# Substitutions in a nanobody against an Rrf2 family regulator

The surface this nanobody covered on its target, an Rrf2 family transcriptional regulator from *Rhizobium radiobacter*, was mostly helical, with aromatic and aliphatic side chains alongside charged ones. All structures and outcomes here were computed, so experiments might tell a different story.

Target sequence: MYITSKSETAIRLLVFHAGRGRPLEPISTKEAAAALGTSADYLRYVSRILSYRGYLIAIKGRGFYLGRNPAEIPIACVLKITQRRTIEYGLVIQDMPKSIFSQFLEEKMGTGTMYFSYALSDLVSDWIAPLSPDR

Starting nanobody: QVQLVESGGRLVQTGGSLRLSCAASGDTSNIAMMGWFRQAPGKEREFVAAISVLLGIRYYADSVAGRFTISRDNAKNTVALQMNSLKPEDTAIYYCAARDRDSPGNEYRYWGQGTQVTVSS

The predicted pose of the binder on its target:
Amino acid sequence: MYITSKSETAIRLLVFHAGRGRPLEPISTKEAAAALGTSADYLRYVSRILSYRGYLIAIKGRGFYLGRNPAEIPIACVLKITQRRTIEYGLVIQDMPKSIFSQFLEEKMGTGTMYFSYALSDLVSDWIAPLSPDR
Amino acid sequence: QVQLVESGGRLVQTGGSLRLSCAASGDTSNIAMMGWFRQAPGKEREFVAAISVLLGIRYYADSVAGRFTISRDNAKNTVALQMNSLKPEDTAIYYCAARDRDSPGNEYRYWGQGTQVTVSS
């Protein structure tokens, strides 16, 4: 399975929101763009897609916050929304190297247990550390 | 077992720039986060910046946001900290740190020996 740039960005954005530790404080598109190293315009586009399905909640003038519990967001469900138009995009980038994150997702989706067993919360707990210098 | 080695710390003038580097060696397959902490004399160690190894998500302390940039070499287990617009308050020993996926709680388990950054007025 090929993971699109849109899907990769959407999941990275959701991870950033879930891992922040302040679940109801909105994150501006500017802050998210700095964290992800991507354009604010592209993140606004991705954020709108996620907001339409209730994964993010828009707050006028302030940004977005996470709209569901991370444990209740299967990665496969996010991909179902964001992998549309894969054929056109895949043809354009066929010779580009895959990111290690895309390779990770392809492996997880190929195990047959990915569908409802691997949630956003699992990705956060496995790969995101706290921002304090404790311990 | 992971070893971290920092380099690049030196004396710079206020307003100057400096780039720190950290190389990880050993069994790095389980490293989830790499980052930088700093400790000024008589103060507690504080978070500066970190990057997720898998996802490439960057995190910054408020005191350095917009001035510092963390990056990771995809082909290597190295991270760099580009420090611009340096202030005397940035004077500290800078430590590279890493957290593996299996660490209980929120612990950065591996630490380098530190590299001194001094910003003169």

Each variant was built on the best design so far, called the template, and compared with it. Residues belong to the nanobody unless marked as the target's, and numbering is sequential along each chain.

## Y59F

Y59, in the CDR2 binding loop, lay against target F16, I128 and L131. Removing its hydroxyl gave a variant that ranked higher and became the template.

F59 kept those neighbours and added target R20. Elsewhere, framework D62 formed a salt bridge with target R22, and R99 hydrogen-bonded to the backbone of target S125. The less polar ring may have suited this largely hydrophobic patch.

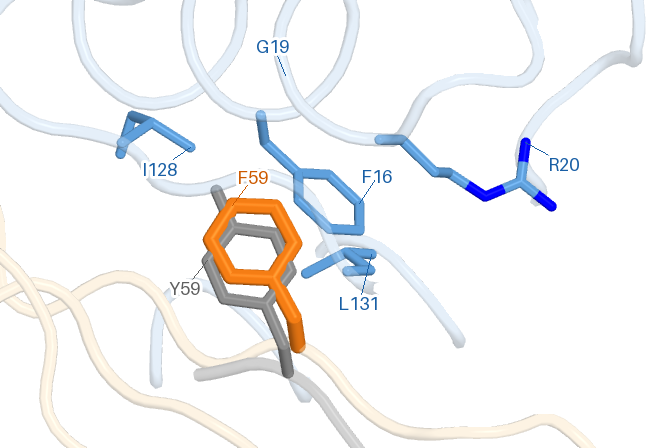
Y59F near target F16, R20, I128 and L131, with the old side chain gray, the new one orange and target residues blue. Throughout, dashed lines are the polar contacts of just the one model drawn; a bond that most other predictions lack is treated as absent in the text.

## L54I and L55I

In CDR2, L54 touched target I100, F101, F104 and W127, while L55 met target V15, F101 and W127 and hydrogen-bonded through its backbone to target R12. With isoleucine at both positions, the variant ranked far lower.

No reliable binding pose emerged. Isoleucine branches closer to the backbone and may have fitted poorly, though neither substitution was tested alone.

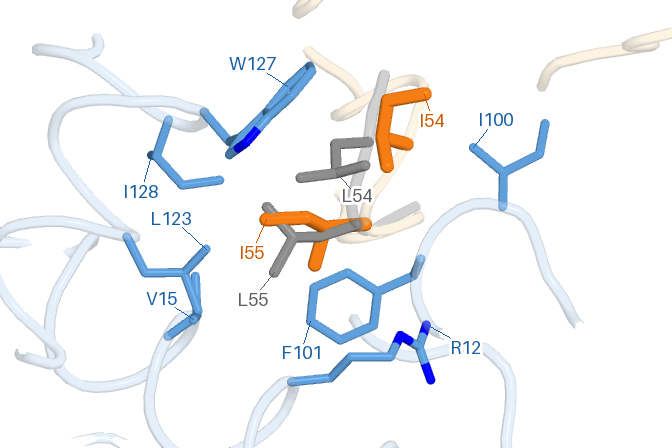
L54I and L55I with target R12, V15, I100, F101 and W127.

## R58S

R58 in CDR2 rested on target A35, and their backbones shared a hydrogen bond. Serine here ranked lower.

The hydrogen bond survived but the packing did not, suggesting that the arginine side chain contributed something of its own.

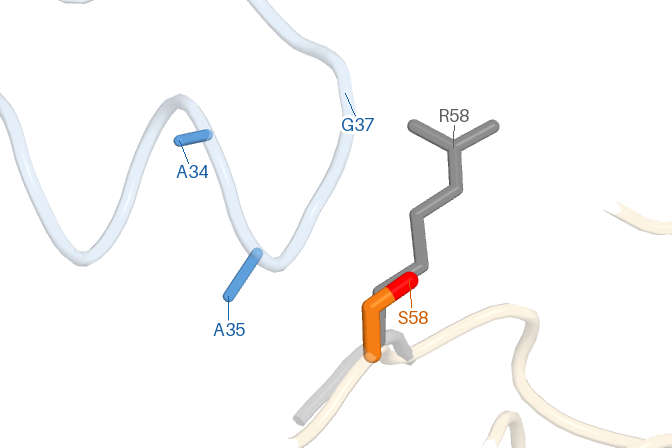
R58S beside target A34, A35 and G37.

## Y108F

Y108 in CDR3 leaned on target A129. The phenylalanine variant ranked below the template.

The ring still met target A129, so the contacts left the drop unexplained. The same chemical change had helped at position 59, a reminder that its value depends on the site.

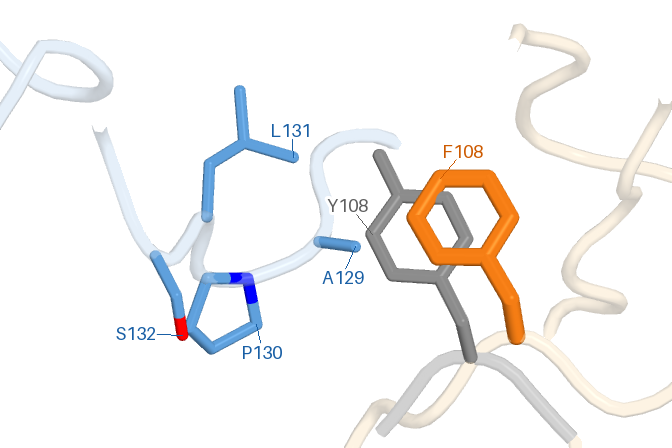
Y108F near target A129, P130, L131 and S132.

## R58D, R101D and E107D

Aspartate replaced R58, which touched target A35, and two CDR3 residues: R101, against target W127, and E107, near the like-charged target D134. This combination ranked far lower.

The nanobody could not be placed with confidence. Shortening three side chains while reversing two charges may have disrupted both loops.

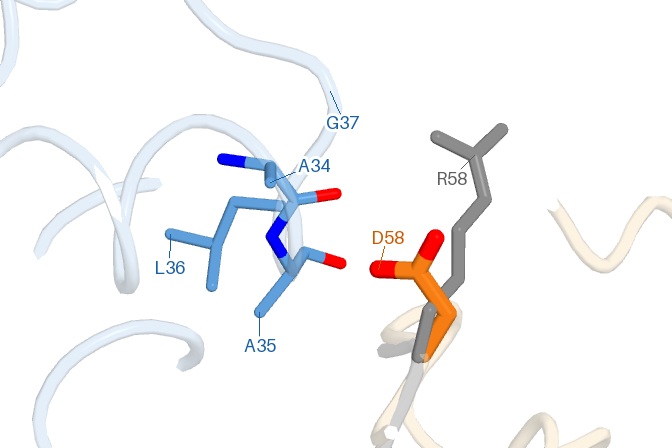
R58D, laid onto the template's pose, near target A34, A35, L36 and G37.

## G56A and R58Y

The backbone of G56 in CDR2 hydrogen-bonded to target R12, and that of R58 to target A35. Substituting both sent the variant far down the ranking.

Its pose was uncertain, leaving no contacts to interpret. Either the added methyl group or the exchange of arginine for a ring could have been responsible.

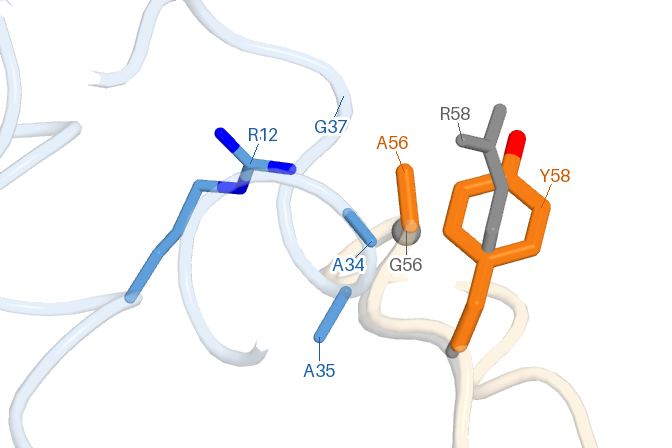
G56A and R58Y with target R12, A34, A35 and G37.

## I31T and N106G

I31 in CDR1 only grazed target W127, while N106 in CDR3 sat against target P130. The pair ranked higher, and both substitutions were carried forward.

T31 and G106 made only marginal contact with those partners. R99 gained a hydrogen bond to the backbone of target I128, while M33, F37 and F47 lost contact with target A129, P133 and L131, respectively. Glycine may have let CDR3 settle differently, but the gain cannot be assigned to either substitution.

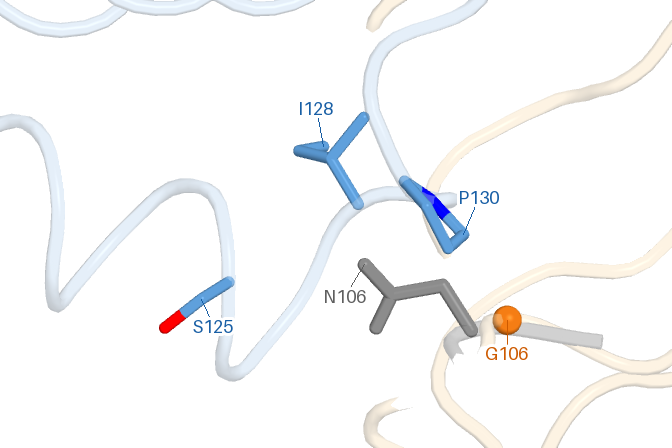
N106G near target S125, I128 and P130.

## L54K and G56E

Charged residues replaced L54, nestled among target I100, F101, F104 and W127, and G56, bonded to target R12. The result ranked lower.

Of those four partners, K54 retained only target W127, while E56 kept the backbone bond. R58 gained a hydrogen bond to the backbone of target A35 but approached the like-charged target R12. Lost hydrophobic packing was one plausible cost, and repulsion another.

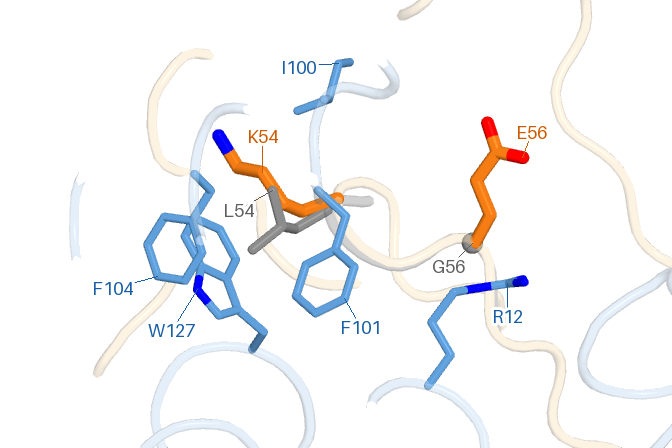
L54K and G56E with target R12, I100, F101, F104 and W127.

## D102S

D102 in CDR3 had no consistent partner on the target. Changing it to serine lowered the ranking.

S102 found no partner either, and L55 traded contact with target W127 for target I128. These contacts offered no clear explanation.

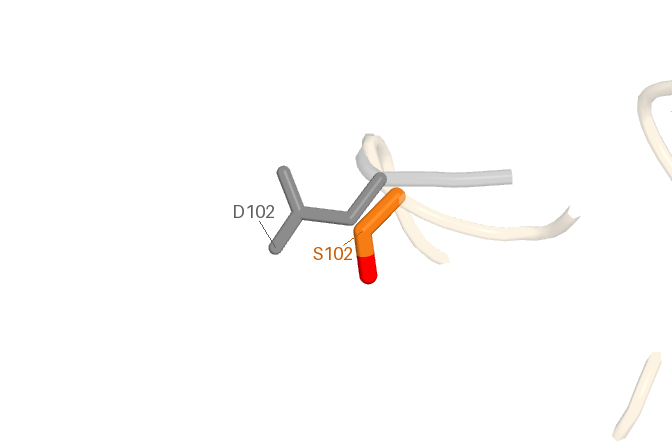
D102S, with no target residue near enough to draw.

## R58I

Isoleucine took the place of R58, which lay along target A35. It ranked far below the template.

The backbone bond persisted, but packing on target A35 disappeared, as did the bond from R99 to target I128. New contacts by F37, F47 and L55 apparently did not compensate. A short, branched side chain may have been a poor substitute for flexible arginine.

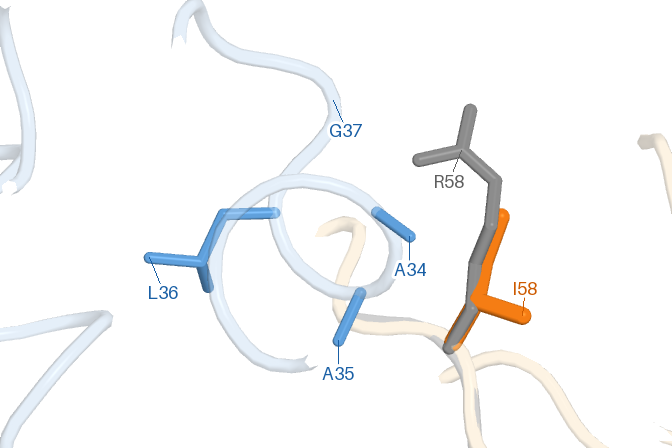
R58I beside target A34, A35, L36 and G37.

## L55F

The L55 side chain touched target V15, F101 and W127. Enlarged to phenylalanine, it gave a variant that ranked far lower.

F55 kept those contacts and the backbone bond to target R12, and also reached target L123 and I128. The ring may have crowded the site, since touching more residues need not mean fitting better.

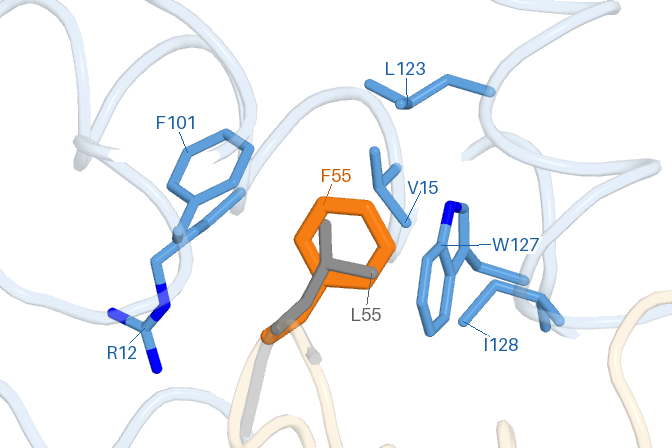
L55F among target R12, V15, F101, L123, W127 and I128.

## D100E, D102S and G105S

In CDR3, D100 and D102 lacked stable target contacts, and G105 just brushed target P130. Together, these substitutions ranked higher and gave the next template.

S102 now made two hydrogen bonds with target D126, one of them between backbones. E100 remained without a partner, and S105 still only brushed target P130. Because D102S alone had ranked lower, its companions may have shaped the loop so that serine could reach the target.

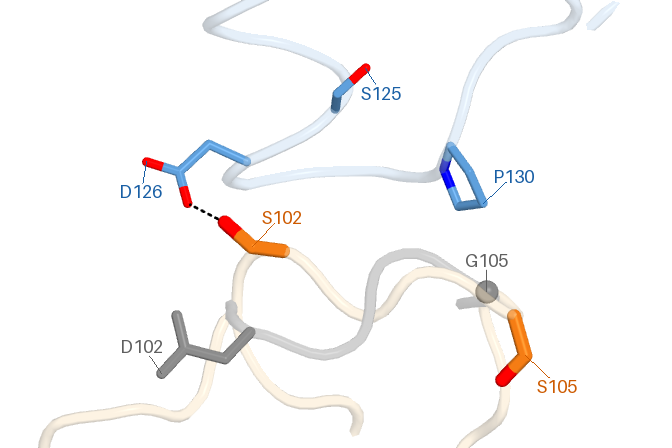
D102S and G105S near target S125, D126 and P130.

## L54F and R101P

L54 still occupied the cluster of target I100, F101, F104 and W127. R101 lay on target W127 and by now formed a salt bridge with target D126. Replacing both produced a far lower ranking.

No dependable pose was found. Phenylalanine may have been too bulky, or proline may have cost the salt bridge and distorted CDR3.

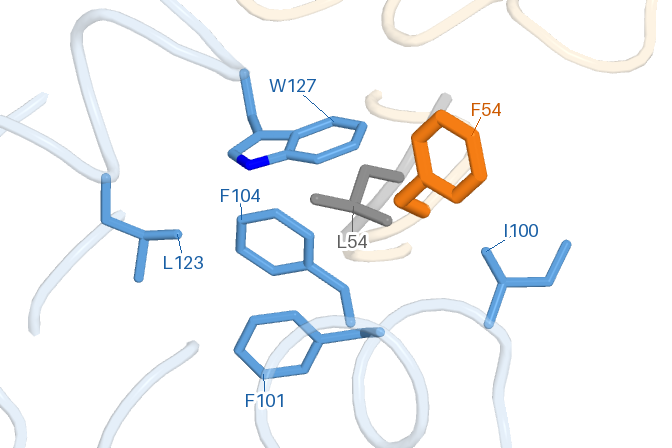
L54F among target I100, F101, F104, L123 and W127.

## R58H

R58, with its packing and backbone bond to target A35, was changed to histidine. The variant ranked far lower.

H58 preserved both interactions and added a hydrogen bond to the same backbone, while M33, F59 and Y108 gained packing. The contacts did not explain the result, so packing on target A35 could not fully account for the preference for arginine.

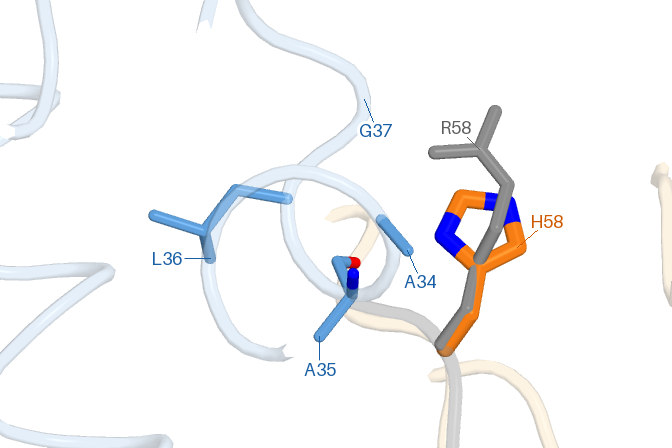
R58H beside target A34, A35, L36 and G37.

## F59G

Glycine removed the F59 ring that pressed against target F16 and I128. Without it, the design ranked far lower.

G59 merely skimmed target L131. The salt bridge from D62 to target R22 vanished, along with the bonds from R99 and S102 to the target backbone, and R58 neared the like-charged target R12. The ring probably helped position the wider interface.

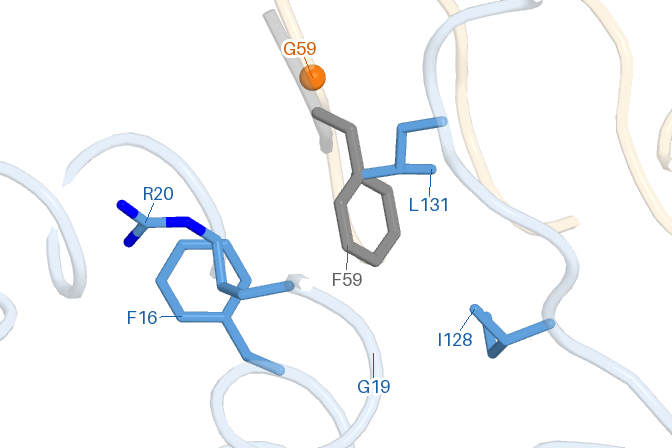
F59G near target F16, R20, I128 and L131.

## R101S

R101 paired with target D126 and rested against target W127. Shortening it to serine dropped the variant far below the template.

S101 still touched target W127, and F47 and F59 gained contact with target L131, but the salt bridge was gone. Losing that charge pair was the likeliest cause.

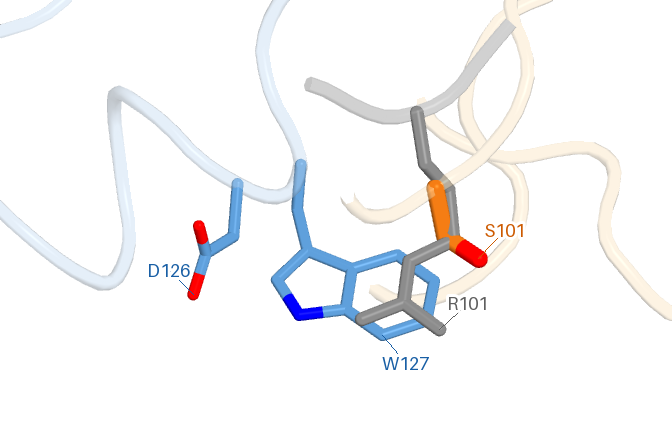
R101S with target D126 and W127.

## V53M and S105G

V53 in CDR2 scarcely reached target I100, and S105 was similarly peripheral to target P130. This variant ranked about level with the template, which was kept.

Both positions stayed marginal, although F59 gained contact with target R20. These edge positions seemed tolerant, unless opposing effects cancelled.

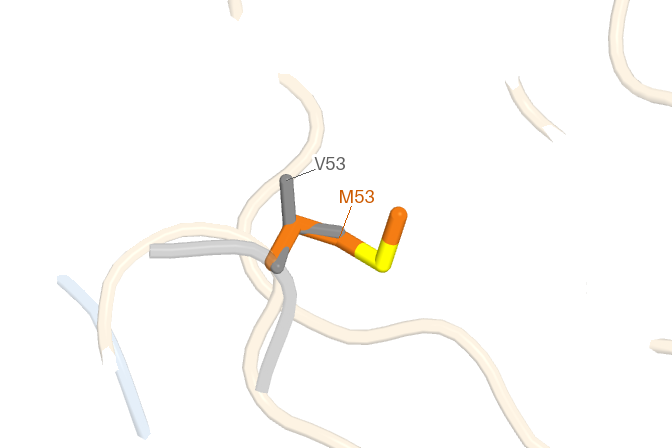
V53M, with no target residue near enough to draw.

## The final design

The best design carried I31T, Y59F, D100E, D102S, G105S and N106G. It ranked far higher than the starting nanobody, and its interface was predicted with confidence.

Final sequence: QVQLVESGGRLVQTGGSLRLSCAASGDTSNTAMMGWFRQAPGKEREFVAAISVLLGIRFYADSVAGRFTISRDNAKNTVALQMNSLKPEDTAIYYCAARERSSPSGEYRYWGQGTQVTVSS

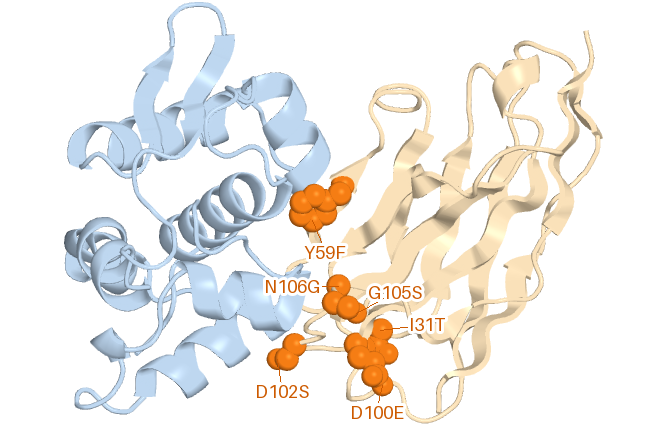
The final complex, with the target pale blue, the nanobody pale orange and side chains that differ from the start as orange spheres.

## What this target wants from a binder

The predictions favored a hydrophobic CDR2 core: leucine at 54 against target I100, F101, F104 and W127, leucine at 55 against target V15 and F101, and phenylalanine at 59 against target F16 and I128. I57, never varied, added packing. The backbones of 55 and 56 bonded to target R12 and that of 58 to target A35, where arginine outranked every replacement tried.

Around that core, they favored complementary polar groups: acidic D62 facing target R22, basic R101 and a suitably positioned S102 engaging target D126, and R99 bonding to the backbone of target I128.

They argued against enlarging L55, removing the ring at 59, replacing R58 or R101, and dropping the Y108 hydroxyl. Substitutions at L54 and G56 also fared poorly, though these were tested only in combination.